Engineer: The target is a nuclear transport factor 2 family protein from Sphingomonas, possibly a single domain of it: MRGNMSHAGMFEQYMAAFNAGDADRYARFYAPQIRFRNGASTELVGPAAIVDYYRSFAGRMSRVIEVRAVAWGERAFAAALASRFTVLADKVPFGGGMLGAGDRVHLESMALYELDGAQFARIEATTLTRRIERREETSQ

The starting minibinder is: SAYRRLKRKAKRIERRFGFRKALEYLIEFAKRALGARNGGELAEIAKRVYQELVDELDITIPHPKYEDLITELFDLFDEIKERGRR

A model of the two together, with the target as the first chain:
């Protein structure tokens, strides 16, 4: 229980930095050989790879993650996450199609966070649901 | 059905050679559909197979190494639709 409270503070700080896009802060939570997996075909190793990945679409999309629930363990925890993306540019390829400015994507996902000391050694996430909300398809 | 044959082939290519090669295969299929009388039907089939691959692989956020091919594929879908209007 009390060790889980320590992990909660860490996770809150990590998520706040991640939602702020503050890579200098959130990358410090990654172990040097962290394995990050988001889906079957995406696997990144090391903090720089993760930071580069999220920077690759900075300016074209913004993301806010809400933590819905957490199941705490001693050396790992799982979180239910709700993510909202806002598309900021036209012709942004996304898994579900081609998006334009003002479109939104809503994801529900589960993520496992494995710890090595005070750092994440592995983060694995899978999408439960994906919903694309088109910015007003108003006819002219 | 053309759908089941395309799906099976695209999935086999993906498992053996990766998502980029599966996208290239779908692009080649869409290029042939552009010249076909039933091109619109074939484009919808290819779009369906694309969506299933994306869902199966959990490719929810674009990755730079796929963006060029995804753009090419969807431009072809748009071109097939435009041709059907003419």
């Amino acid at each position: 229980m009390r060790g889980n409270m320590s992990h909660a503070g860490m996770f809150e700080q990590y998520m706040a930095a991640f939602n702020a896009g503050d890579a200098d802060r959130y990358a410090r939570f990654y172990a040097p050989q962290i394995r990050f997996r988001n889906g079957a075909s995406t696997e990144l190793v090391g903090p720089a790879a993760i930071v580069d990945y999220y920077r690759s679409f900075a300016g074209r999309m913004s993301r806010v993650i809400e933590v819905r629930a957490v199941a705490w363990g001693e050396r790992a925890f799982a979180a239910a996450l709700a993510s909202r993306f806002t598309v900021l540019a036209d012709k942004v390829p996304f898994g579900g199609g081609m998006l334009g400015a003002g479109d939104r994507v809503h994801l529900e996902s589960m993520a496992l966070y494995e710890l090595d000391g005070a750092q994440f050694a592995r983060i694995e996430a899978t999408t439960l649901t994906r919903r694309i909300e088109r910015r007003e398809e108003t006819s002219q | 059905s053309a759908y089941r044959r395309l799906k099976r082939k695209a999935k086999r290519i993906e498992r053996r050679f990766g998502f980029r090669k599966a996208l290239e295969y779908l692009i080649e299929f869409a290029k042939r559909a552009l010249g076909a009388r039933n091109g619109g039907e074939l484009a919808e089939i290819a779009k369906r197979v694309y969506q299933e691959l994306v869902d199966e692989l959990d490719i929810t956020i674009p990755h730079p190494k796929y963006e060029d091919l995804i753009t090419e594929l969807f431009d072809l879908f748009d071109e097939i639709k435009e041709r059907g209007r003419r």

Analyst: Every structure and outcome here comes from structure prediction, with no measurement of binding behind it.

Engineer: The first candidate is P64F. Binder P64, in helix 4, rests against target S56. Is that a gain, a loss or neutral for binding?

Analyst: A large predicted loss. The binder no longer has a reliable placement on the target. Proline is compact and restricts the backbone, so phenylalanine may be too bulky here, or may loosen the start of the helix.

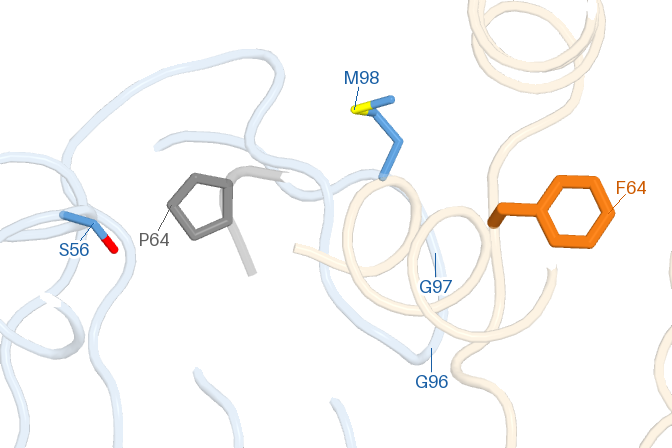
P64F overlaid on the parent's pose near target S56 and G96 to M98, with the old side chain gray, the new one orange and target residues blue. Dashes in these pictures mark polar contacts in a single prediction; the text counts only contacts that most of the models share.

Engineer: Binder V54, in helix 3, packs against target G95. True or false: V54Q binds less tightly than the parent sequence.

Analyst: True, and by a wide margin in the prediction, which settles on no clear binding arrangement. Glycine has no side chain, so the binder lies directly against target backbone, probably with little room for a long, polar glutamine.

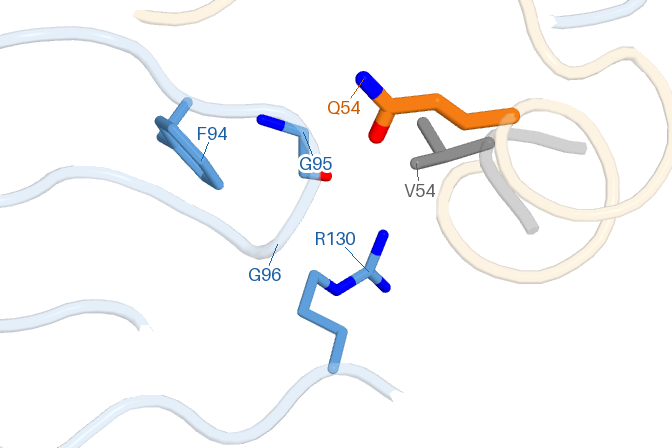
V54Q overlaid on the parent's pose, with target F94, G95, G96 and R130.

Engineer: Binder E67, in helix 4, forms a salt bridge with target R60 and touches target P93. Is E67Q beneficial, detrimental or neutral?

Analyst: Beneficial, as modelled, so E67Q enters the parent sequence. Q67 gives up the salt bridge but stays against P93. Binder T60 gains packing on target F94 and a backbone hydrogen bond with target G95, while binder Y50 and D58 each lose a hydrogen bond. Perhaps a neutral amide is easier to bury beside the proline and lets the binder's loop settle differently.

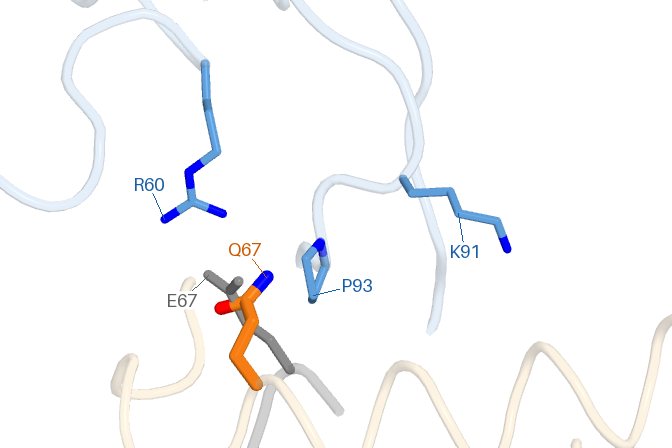
E67Q with target R60, K91 and P93.

Engineer: Binder Y50, in helix 3, now lies against target G96. Does Y50F make a better, worse or equivalent binder?

Analyst: A far worse one, computationally, with no dependable docking. Only the hydroxyl is removed. It bonds to the backbone of target G95 in the starting design, which suggests a polar role, but the current parent lacks that bond, so the contacts don't fully explain the drop.

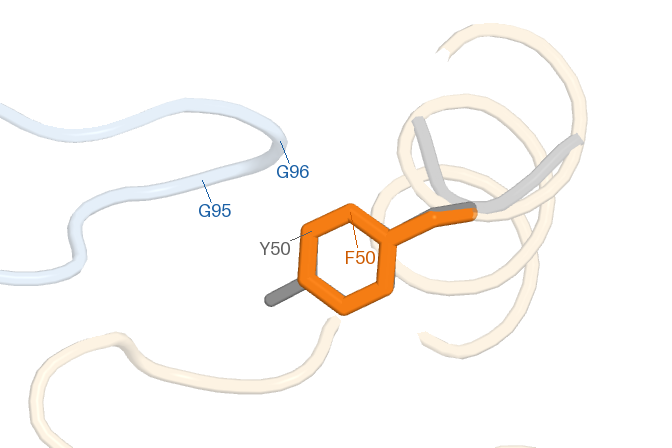
Y50F overlaid on the parent's pose beside target G95 and G96.

Engineer: Binder I59, in the loop between helices 3 and 4, packs on target S41. How would you label I59S: gain, loss or neutral?

Analyst: Loss, and the predicted loss is large. S59 makes no lasting contact with the target. Binder Q51 also loses its hydrogen bond to target G96, and binder T60 leaves target F94. Isoleucine's nonpolar bulk probably braces the loop in a way serine cannot.

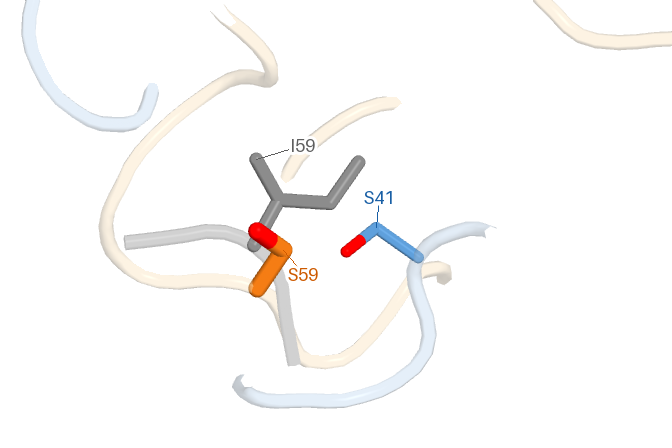
I59S beside target S41.

Engineer: Binder L57, at the end of helix 3, packs on target A40, and their backbones share a hydrogen bond. True or false: L57Y weakens binding.

Analyst: True, it is expected to bind much less tightly, and its position on the target becomes uncertain. The larger, rigid ring may prevent the close approach that the backbone bond requires.

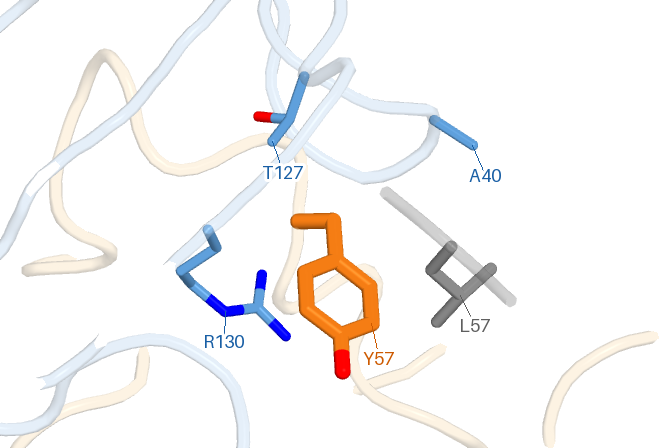
L57Y overlaid on the parent's pose, with target A40, T127 and R130.

Engineer: L57E replaces that same leucine against target A40. Beneficial, detrimental or neutral?

Analyst: Detrimental in the prediction, though less so than tyrosine. E57 touches target S41 and hydrogen bonds to its side chain and backbone, but the A40 contacts disappear and binder I59 loses its packing on S41. The new polar bonds apparently don't repay that. Both mutations suggest this spot suits a medium-sized aliphatic side chain.

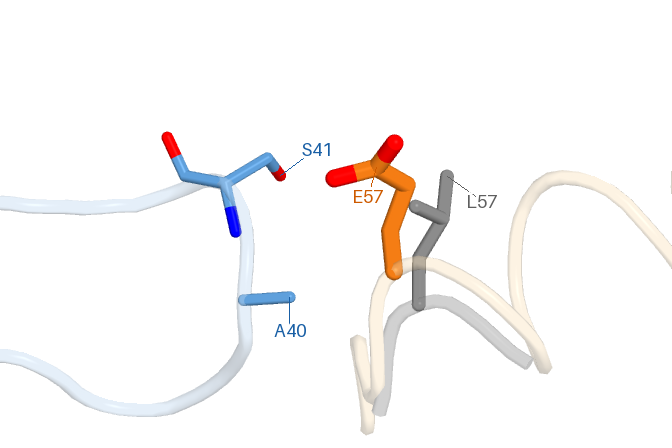
L57E with target A40 and S41.

Engineer: In the current parent, binder P64 touches target Y53 and S56. Evaluate P64I: better, worse or equivalent?

Analyst: Predicted to be much worse, with no convincing bound arrangement. Isoleucine is smaller than phenylalanine and fares badly too, so proline's particular shape or backbone constraint probably matters more than hydrophobicity.

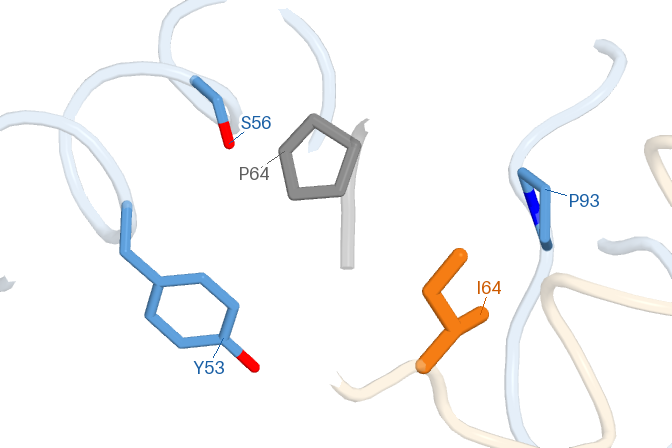
P64I overlaid on the parent's pose, with target Y53, S56 and P93.

Engineer: Binder I70, in helix 4, sits against target P93. Is I70E a gain, a loss or neutral?

Analyst: A computed loss. E70 still touches P93, but contacts shift elsewhere. Binder L57 trades its backbone bond with target A40 for one to S41, and binder T60 picks up target G39 and T127, while binder Q51 loses a hydrogen bond and I59 its packing. A carboxylate is likely a poor partner for the nonpolar proline ring.

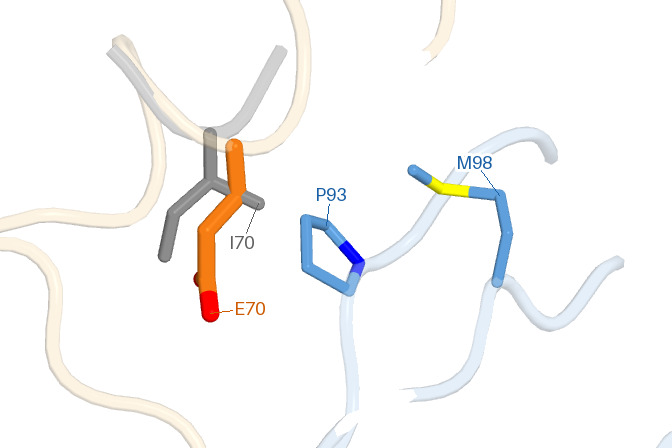
I70E with target P93 and M98.

Engineer: Binder P62, in the loop, also packs on target P93. True or false: P62L binds less tightly than the parent sequence.

Analyst: True, with a steep predicted drop. L62 still reaches P93, yet binder I59 comes away from target S41. That contact change seems too small to explain the result. Proline may be holding the loop in its binding shape.

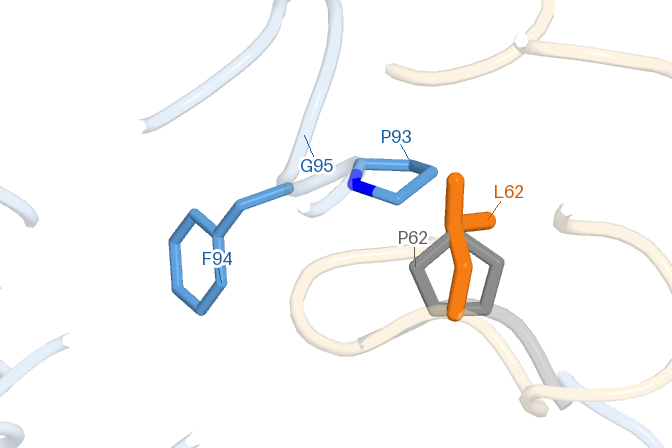
P62L with target P93, F94 and G95.

Engineer: Binder I61, in the loop, sits among target F57, F85 and F94, and its backbone bonds to target Y53. Choose a label for I61D: beneficial, detrimental or neutral.

Analyst: Detrimental, by the prediction. D61 forms a salt bridge with target R63, and binder H63 gains a contact with target T42, but the aromatic packing is gone, as is binder L57's backbone bond to target A40. A cluster of phenylalanines presumably needs a hydrophobic occupant more than the interface needs another charge pair.

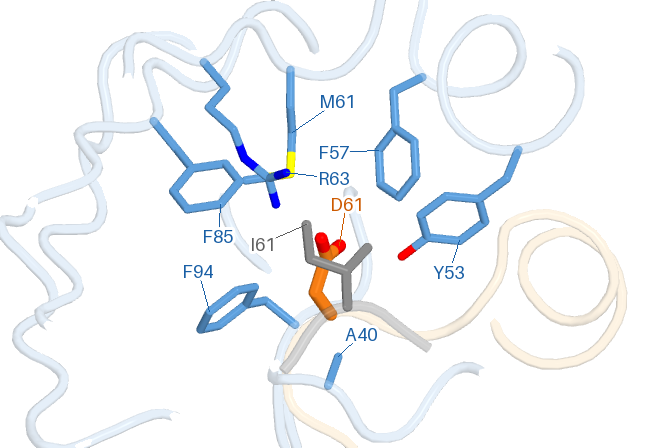
I61D with target Y53, F57, R63, F85 and F94.

Engineer: P62Y puts tyrosine where the binder's loop proline meets target P93. Better binder, worse binder or equivalent?

Analyst: A much worse binder is expected, and no trustworthy placement emerges. With both leucine and tyrosine faring poorly, the likely common cause is the loss of proline's small, rigid ring.

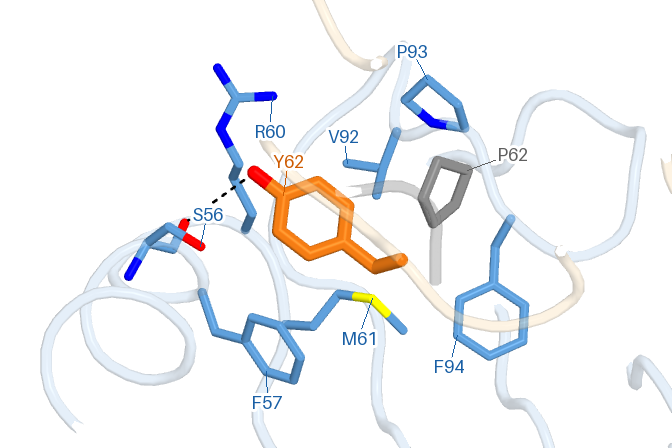
P62Y with target F57, R60, P93 and F94.

Engineer: Binder D75, in helix 4, makes a salt bridge with target K91. Gain, loss or neutral for D75R?

Analyst: A heavy modelled loss, leaving the docking unresolved. Reversing the charge puts a long, positive side chain by the lysine, plausibly turning attraction into repulsion.

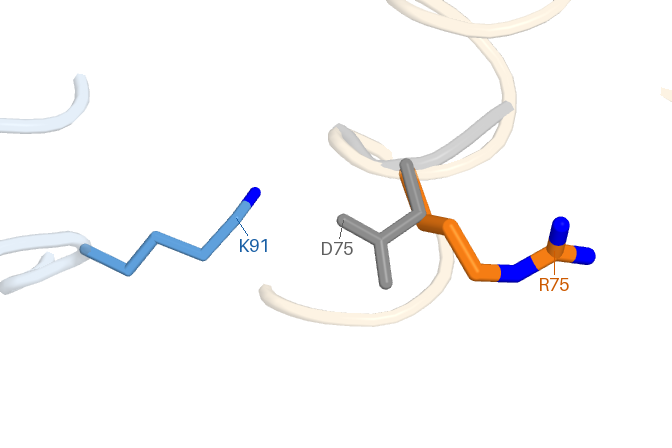
D75R overlaid on the parent's pose beside target K91.

Engineer: Binder V54 now packs on both target G95 and G96. True or false: V54A binds less tightly than the parent sequence.

Analyst: False; it is predicted to bind more tightly, and the parent sequence becomes E67Q/V54A. A54 only grazes the glycines, but binder I59 now packs on G95, Y50 regains its bond to the G95 backbone, and binder D58 regains one to target T127. Binder Q51 and T60 each lose a hydrogen bond, and P64 leaves target S56. Taken with glutamine's result, this suggests that a small side chain lets its neighbours close in on the glycine loop.

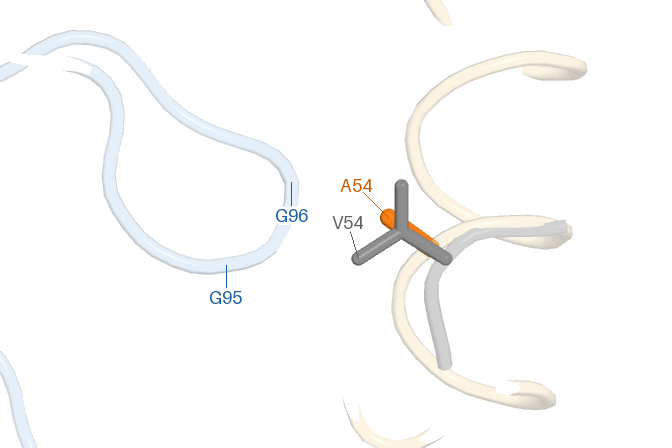
V54A with target G95 and G96.

Engineer: Binder T71, in helix 4, only brushes target P93 and M98. Is T71I beneficial, detrimental or neutral?

Analyst: The prediction is beneficial, and T71I is carried forward. I71 packs against both residues, although binder D78 loses a salt bridge with target K91. Isoleucine keeps threonine's branching while replacing the hydroxyl with more hydrocarbon, which likely fills this nonpolar patch better.

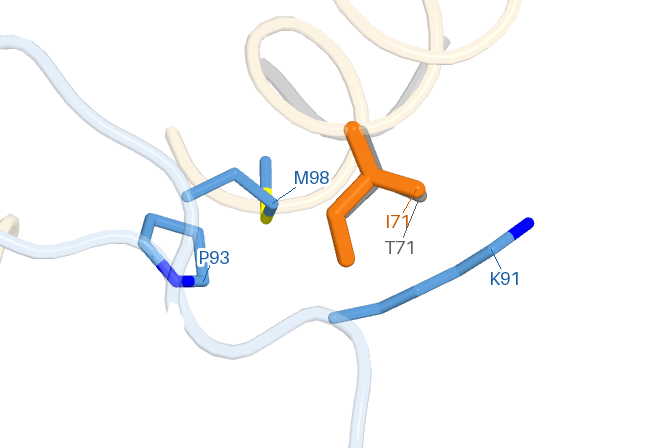
T71I with target K91, P93 and M98.

Engineer: Binder L53, in helix 3, has no consistent contact with the target. Is L53I better, worse or equivalent?

Analyst: About equivalent in predicted binding, so the parent keeps its leucine. I53 also stays clear of the target, and a conservative swap that touches nothing on it probably has little to change.

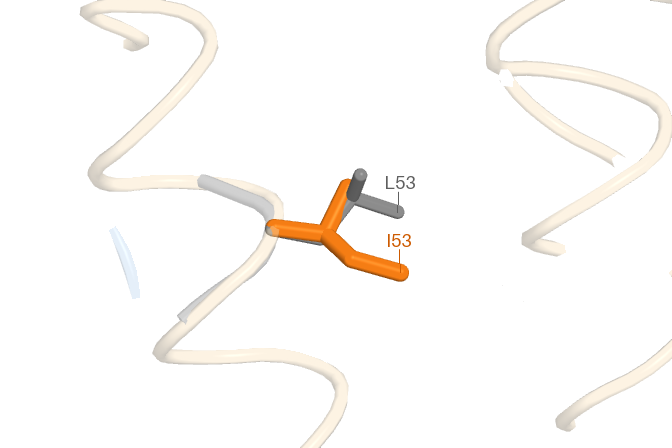
L53I, with no target residue close enough to be drawn.

Engineer: Which design comes out best overall?

Analyst: E67Q/V54A/T71I, which has a confidently modelled interface and is predicted to bind far better than the starting design. Its sequence is: SAYRRLKRKAKRIERRFGFRKALEYLIEFAKRALGARNGGELAEIAKRVYQELADELDITIPHPKYQDLIIELFDLFDEIKERGRR

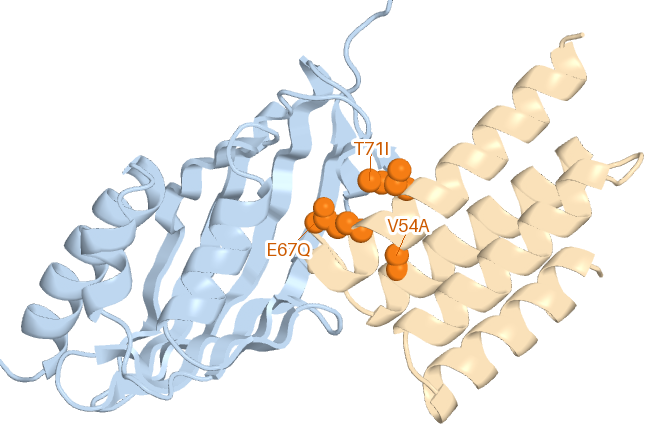
The final complex, with the target pale blue, the binder pale orange and the side chains that differ from the start as orange spheres.

Engineer: So what does this target want from a binder?

Analyst: The predictions favor a firmly shaped loop with hydrophobic anchors. Binder I61 sits among target F57, M61, F85 and F94, with prolines at binder positions 62 and 64 nearby. Binder L57 and I59 supply aliphatic packing at target A40 and S41, while binder D58 and T60 hydrogen bond to target T127 and G95, respectively.

Against target G95 and G96, the favored binder residues are a small alanine at 54 and tyrosine at 50. The target's P93 and M98 patch suits nonpolar side chains, here binder I70, I71 and F74. Binder position 67 does better with neutral glutamine, which hydrogen bonds to target R60 in the final model, whereas 75 is best left acidic opposite target K91.

The predictions argue against bulk at binder positions 54 and 57, charge at 57, 61 or 70, serine at 59, arginine at 75, and removing either proline or the Y50 hydroxyl. An added salt bridge or hydrogen bond is not favored when it costs hydrophobic packing.